User: This antibody Fv is modelled over a patch of helices and loops on a nucleotidyltransferase from Actinomycetota.

Target: MSSHALERRDAARLTHIVGACERIEHYCSTGRSSLDDHRTYDAVLHCLTVIGEALGALSDDAYARLGSVPANIPKAQRNLIVHEYWRVDPEIIWATVERAIPALRVDATAALGT

Starting design: VH: QVQLQESGPGLVKPSETLSLTCTVSGGSISIGNVYWGWIRQPPGKGLEWIGSIDYTGTTYYNPSLKSRVTISVDTSKNQFSLKMNSMTAADTAVYYCARILEITFRGDGEYTTKVISYWGQGTLVTVSS VL: QSALTQPPSVSGAPGQRVAISCTGSSANVNAFSPIHWYQQLPRTAPKLLIYGGWLPMSGVPDRFSGSQSGTSASLVITGLQPEDEADYFCQSLDSSGTNLVFGTGTKVTVL

Here is the predicted structure of the unmutated complex.
Amino acid sequence: MSSHALERRDAARLTHIVGACERIEHYCSTGRSSLDDHRTYDAVLHCLTVIGEALGALSDDAYARLGSVPANIPKAQRNLIVHEYWRVDPEIIWATVERAIPALRVDATAALGT
Amino acid sequence: QVQLQESGPGLVKPSETLSLTCTVSGGSISIGNVYWGWIRQPPGKGLEWIGSIDYTGTTYYNPSLKSRVTISVDTSKNQFSLKMNSMTAADTAVYYCARILEITFRGDGEYTTKVISYWGQGTLVTVSS
Amino acid sequence: QSALTQPPSVSGAPGQRVAISCTGSSANVNAFSPIHWYQQLPRTAPKLLIYGGWLPMSGVPDRFSGSQSGTSASLVITGLQPEDEADYFCQSLDSSGTNLVFGTGTKVTVL
């Protein structure tokens, strides 16, 4: 485990991740059909981009605090959870929203200590 | 929603050419970061990638089949096709068309992978006299 | 040509754990490409199950999980159910990074 406190930059990135995850969960609260609305779809993609940028900027120490992300998966492959090129495949996007986003929100919240 | 449907003859005589067409519906075939592929499965056996074509018309073939395979695209019909020469009994298989998604992701650098996001339902091709 | 080797079959009783290995080498498999998993139910086309080595598709039960180290991967089914009886294939890219390669396939039998 890392030290008692996160570096300030890592805490900011984790805060952005939590917020973006919460927005996605809100936008998709009525289920898969939420992605049929083009406005919602674009908003979800934007939030996924925010998450991807923040994950890519985390230190190794902060990333290790994300408990539901398997440690035995190579670092680059862990970042597959969100990426920019999923935009053309809504089934992949929905799998991310349904399966990965709630777990990441919980992990990022726990890493912040809230 | 994208759907893929194979069409073509189910019976081919030995030494003749197999010709299959895949019709794409629910989306355009002219999309970046997508490859359109053919995969086959002999009865009771595994999957073999035959080849793919990207939106620029560039083809990629399994080296073991390359000498007998041609893949082409007809954007006006939203279709792509497979021709395989010199068919033998060993080529009897279910043939699938597929939409292959190219995914780029970040780590210490930029990485890519390819995954099949949609499969056709498959068509059995039997090689018999 | 099989660049990824899988056991031909595995079996288990309902509720048991089964694991399917998918083994390659850097000579034949791109070490930087994730390994993806497909489920093929009887008389149907394959369907994407796990992508990126560990990320499940929508509708995939929590009892399915994947892991990867280098050019080797594992798919684990905990709490095996009768509907899990199917063929399972892993897939990655060859060492050139352009061509798809499939595993040899594994038949899961529920006893």

Numbering is sequential along each chain. What holds the two together?

Advisor: The heavy chain's CDR-H3 lies against target A76, L80, H83, Y85 and D89, while the light chain's CDR-L2 region reaches from target P70 to the helix bearing I92 and R99. Every structure and effect here is a prediction, with no binding measurements behind it.

User: By your best estimate, does heavy-chain I31T/R106Y strengthen, weaken or preserve binding?

Advisor: Preserves it, by this estimate, so the start remains the working design. In CDR-H3, position 106 trades a salt bridge with target E53 for packing and a hydrogen bond with E84, keeping its backbone bond to N79. The exchange may simply balance. CDR-H1 position 31 makes no lasting contact either way.

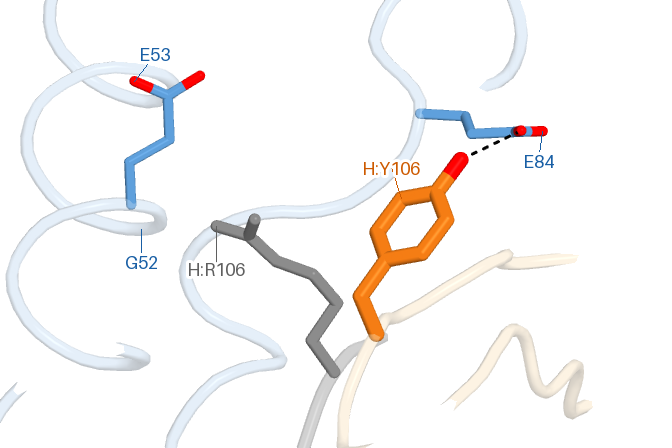
Heavy-chain R106Y near target E53 and E84, with the old side chain gray, the new one orange and target residues blue. In every panel, a dashed line is a polar contact in that particular model; only those that persist from model to model count as bonds in the text.

User: Is heavy-chain I103A with light-chain P56V an improvement or a regression?

Advisor: A predicted improvement, and both substitutions carry forward. The small alanine leaves target H83, while valine in CDR-L2 rests against target R99 as proline did. Elsewhere, heavy-chain L101 gains target V88 and light-chain L55 gains A95, although the E53 salt bridge disappears. The loops may settle better, but neither substitution can be credited alone.

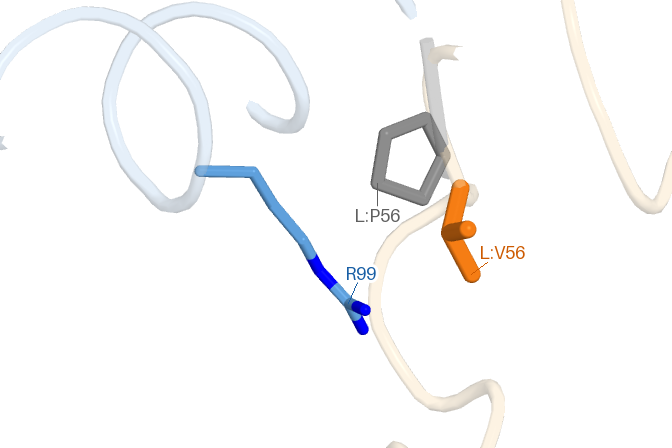
Light-chain P56V beside target R99.

User: How do heavy-chain G32N and light-chain F32W affect the thermodynamic favourability of binding?

Advisor: It is predicted to rise, and both join the working design. In CDR-L1, phenylalanine had no stable contact, whereas the larger tryptophan reaches target P74 and makes a backbone hydrogen bond with Q77. The asparagine stays off the target, though neighbouring heavy-chain I31 now meets V88, so either substitution could contribute.

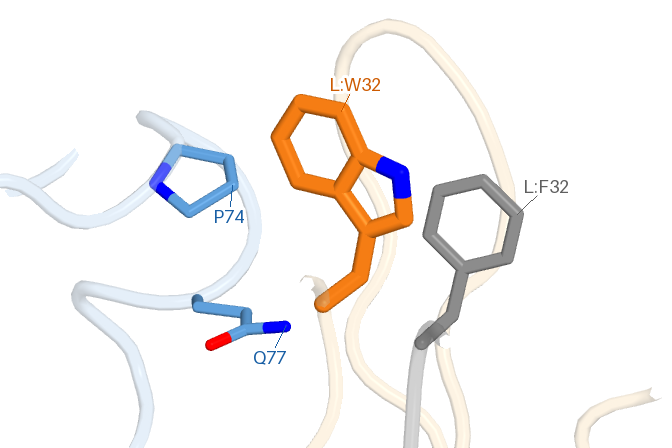
Light-chain F32W with target P74 and Q77.

User: Would you expect heavy-chain A103L/Y111T to strengthen, weaken or preserve binding?

Advisor: Weaken it greatly, by this estimate, so both are dropped. Leucine meets target V82 instead of alanine's partners H83 and Y85, and threonine only grazes A76, where tyrosine packed. The antibody shifts, and heavy-chain F105 loses target L80 and H83. Added bulk at 103 or the missing ring at 111 could unseat CDR-H3.

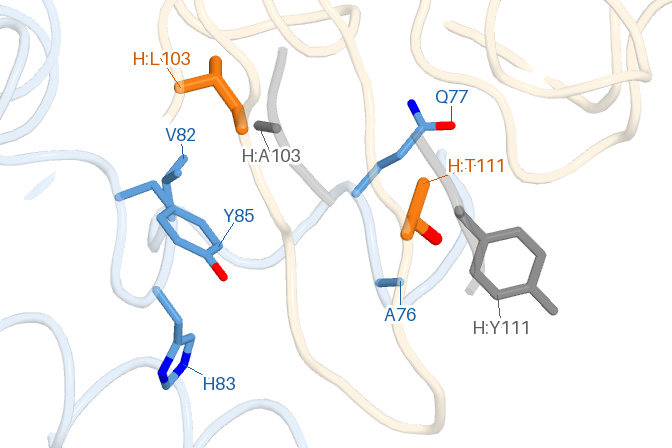
Heavy-chain A103L/Y111T among target A76, V82, H83 and Y85.

User: Does light-chain W32S/P34D improve on the working design or regress?

Advisor: Neither; it is predicted to perform on par and is not kept. Serine gives up target P74 and Q77, and aspartate loses proline's faint touch on Q77 and L80. These CDR-L1 contacts therefore seem dispensable, which cautions against crediting tryptophan for the earlier gain.

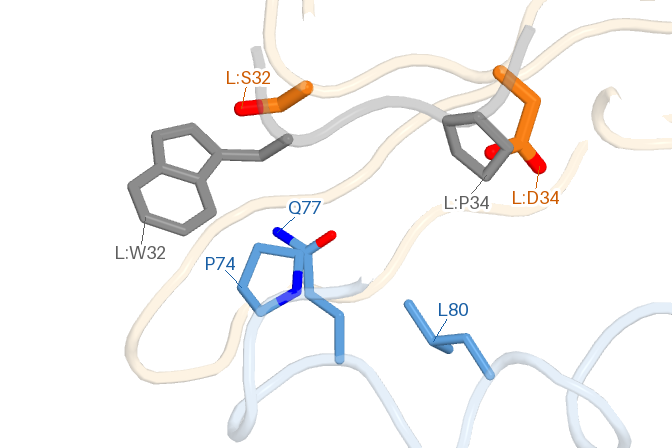
Light-chain W32S/P34D near target P74, Q77 and L80.

User: What happens to the favourability of binding with heavy-chain R99E and light-chain V56L?

Advisor: It falls sharply in the prediction, and both are discarded. The CDR-H3 arginine formed a salt bridge with target D89 and a hydrogen bond to V88's backbone; glutamate instead puts negative charge beside D89. Leucine retains valine's contact with the target's own R99, making repulsion the likelier cause.

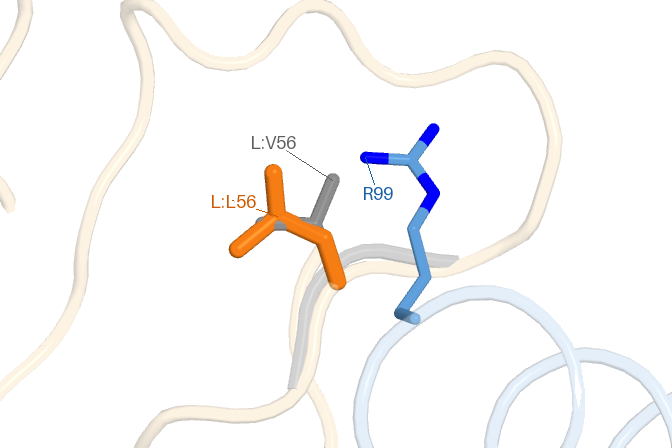
Light-chain V56L against target R99.

User: What is your estimate for light-chain A31G/Y51I: stronger, weaker or preserved binding?

Advisor: Stronger, by this estimate, and both enter the working design. Framework position 51 keeps target I92 and adds W86, which heavy-chain L101 and A103 also now contact. The smaller, nonpolar isoleucine may let a hydrophobic cluster close around that tryptophan. Position 31 has no steady contact before or after, but glycine could act through loop shape.

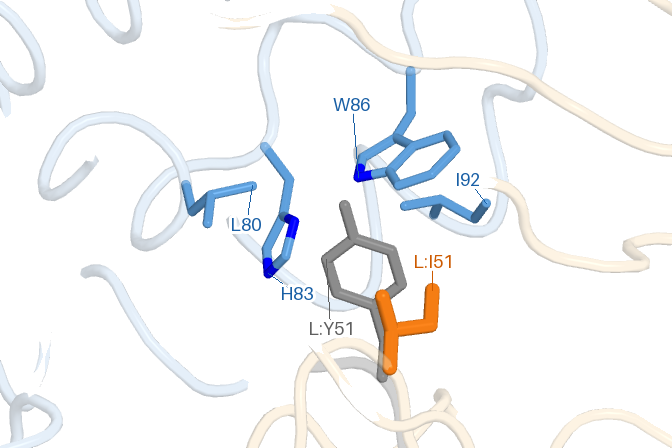
Light-chain Y51I among target L80, H83, W86 and I92.

User: Is heavy-chain R99Y/Y111F a step forward or back for binding?

Advisor: A predicted step back, so the working design stands. Tyrosine bonds to target V88's backbone but cannot replace the D89 salt bridge, and new hydrogen bonds to D89 from heavy-chain S117 and Y118 apparently fail to compensate. Phenylalanine preserves the packing on target Q77, pointing again to charge.

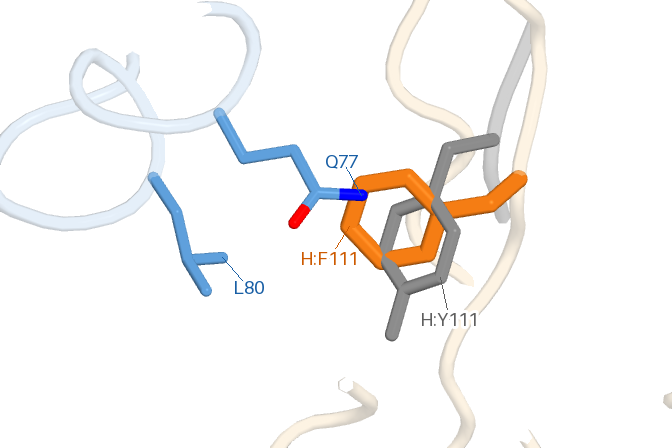
Heavy-chain Y111F near target Q77 and L80.

User: How does binding favourability respond to heavy-chain R106W with light-chain S58Y?

Advisor: It is computed to drop steeply, and neither is retained. Position 106 only brushes the target with either residue. In CDR-L2, serine's hydrogen bonds to target W94 and E98 give way to tyrosine packing, and light-chain M57 loses E91 and its backbone bond to target R99. The ring may be too bulky here.

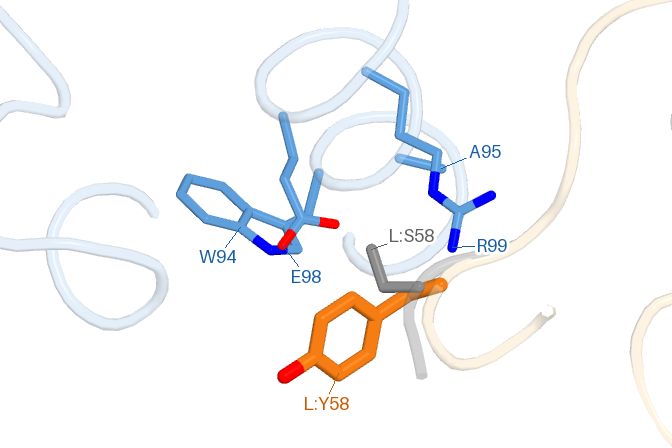
Light-chain S58Y beside target W94, A95, E98 and R99.

User: Should heavy-chain L101F/T104I strengthen, weaken or preserve binding?

Advisor: Weaken it substantially, by this estimate, so both are left out. Phenylalanine keeps leucine's contacts with target W86 and V88 but loses D89, and heavy-chain T113 comes off W86. Position 104 stays marginal near target Y85. A rigid ring may fit this cluster less well than leucine.

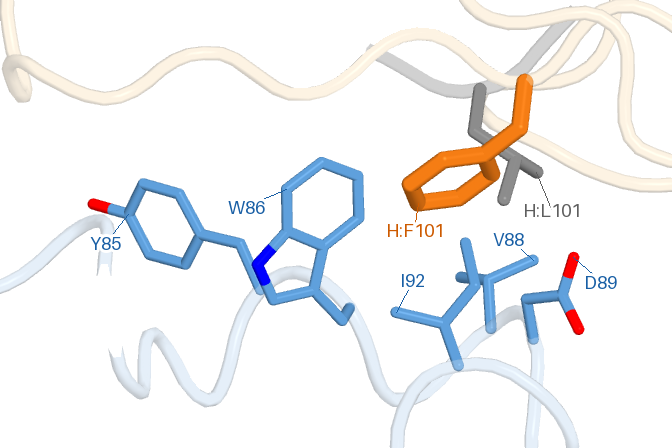
Heavy-chain L101F among target W86, V88 and D89.

User: Is heavy-chain S117F with light-chain L55M an improvement or a regression?

Advisor: A large predicted regression, leaving the working design unchanged. Phenylalanine at the base of CDR-H3 swaps serine's slight touch on target D89 for packing on E91, which light-chain M57 loses. Methionine at 55 keeps target T96 and adds A100 but abandons H83 and A95. Leucine's branched shape may fit better, or phenylalanine may intrude.

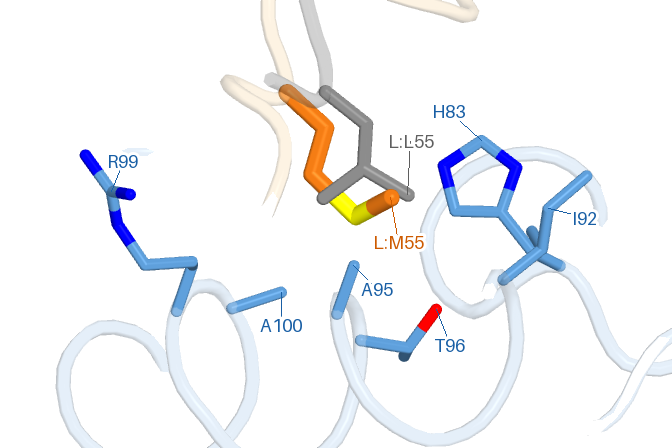
Light-chain L55M near target H83, A95, T96 and A100.

User: How is favourability affected by heavy-chain V34L and light-chain M57P?

Advisor: It goes far down in the prediction, and neither stays. Leucine in CDR-H1 makes fuller contact with target V88, but heavy-chain L101 loses that partner. Proline keeps the backbone bond to target R99 yet lacks methionine's reach to E91 and I92. Either loss of packing could be responsible.

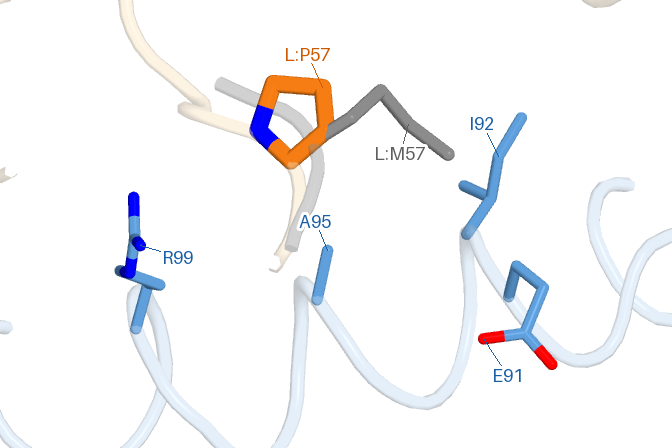
Light-chain M57P beside target E91, I92 and R99.

User: By your estimate, does light-chain I51P/S58N strengthen, weaken or preserve binding?

Advisor: Weakens it, by this estimate, so the working design holds. Proline retains target I92 but loses W86. Asparagine packs along the helix and bonds to target E98, without serine's bond to W94. Both tryptophan interactions may matter, though this pair cannot separate them.

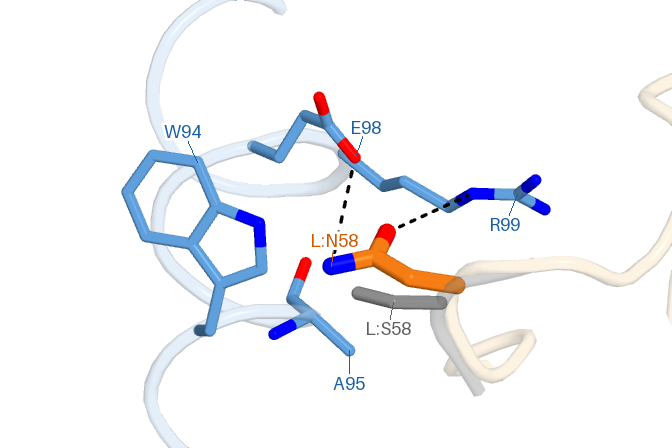
Light-chain S58N with target W94, A95 and E98.

User: Does heavy-chain Y111Q with light-chain W54Y improve binding or set it back?

Advisor: It is a predicted setback, and both are set aside. Glutamine loses tyrosine's packing on target Q77. At 54, tyrosine keeps target I81 and adds I73, but no longer spans P70 and A100 as tryptophan did. Both positions may benefit from a broad aromatic face.

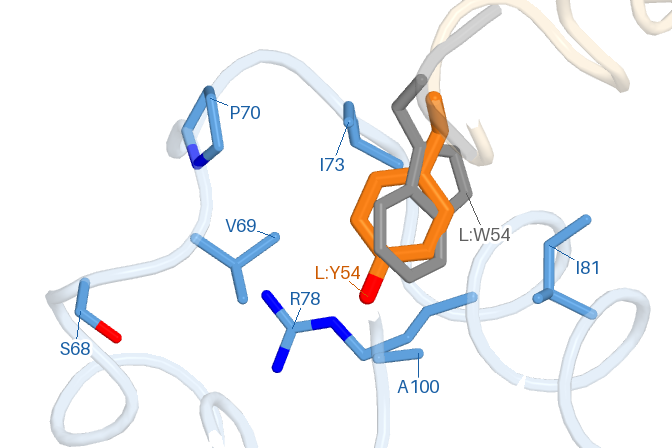
Light-chain W54Y among target P70, I73, I81 and A100.

User: What do heavy-chain T113W and light-chain L55Y do to the favourability of binding?

Advisor: It is predicted to fall markedly, so neither is adopted. Tryptophan in CDR-H3 adds target L80 to its W86 contact. Tyrosine gains hydrogen bonds to the backbone of target I81 and V82 but, like methionine, loses H83 and A95. Heavy-chain L101 also leaves target V88, suggesting that the larger rings disturb existing packing.

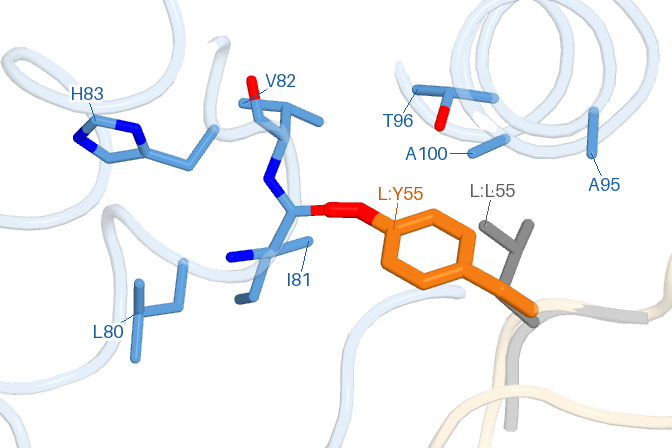
Light-chain L55Y near target I81, V82, H83 and A95.

User: Which design comes out best, and what does this target want?

Advisor: The best combines heavy-chain G32N/I103A with light-chain A31G/F32W/Y51I/P56V. It is predicted to bind far better than the start, with a confidently modelled interface.

Final design: VH: QVQLQESGPGLVKPSETLSLTCTVSGGSISINNVYWGWIRQPPGKGLEWIGSIDYTGTTYYNPSLKSRVTISVDTSKNQFSLKMNSMTAADTAVYYCARILEATFRGDGEYTTKVISYWGQGTLVTVSS VL: QSALTQPPSVSGAPGQRVAISCTGSSANVNGWSPIHWYQQLPRTAPKLLIIGGWLVMSGVPDRFSGSQSGTSASLVITGLQPEDEADYFCQSLDSSGTNLVFGTGTKVTVL

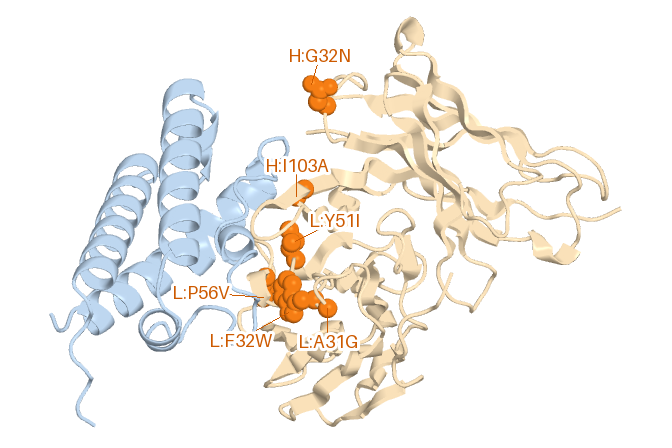
The final complex, with the target pale blue, the binder pale orange and side chains that differ from the start as orange spheres.

Because substitutions came in pairs, individual preferences are inferences. The predictions favour a positive charge at heavy-chain 99 facing target D89, and compact nonpolar residues around target W86: heavy-chain L101 and A103 and light-chain I51. They favour an aromatic ring at heavy-chain 111 against target Q77.

Along the target helix from E91 to A100, they favour broad W54, branched L55, long nonpolar M57 and small hydrogen-bonding S58 on the light chain, whose CDR-L1 contacts appear more tolerant. They disfavour negative charge near target D89, proline at light-chain 51 or 57, and bulky rings in sites that smaller side chains already fill.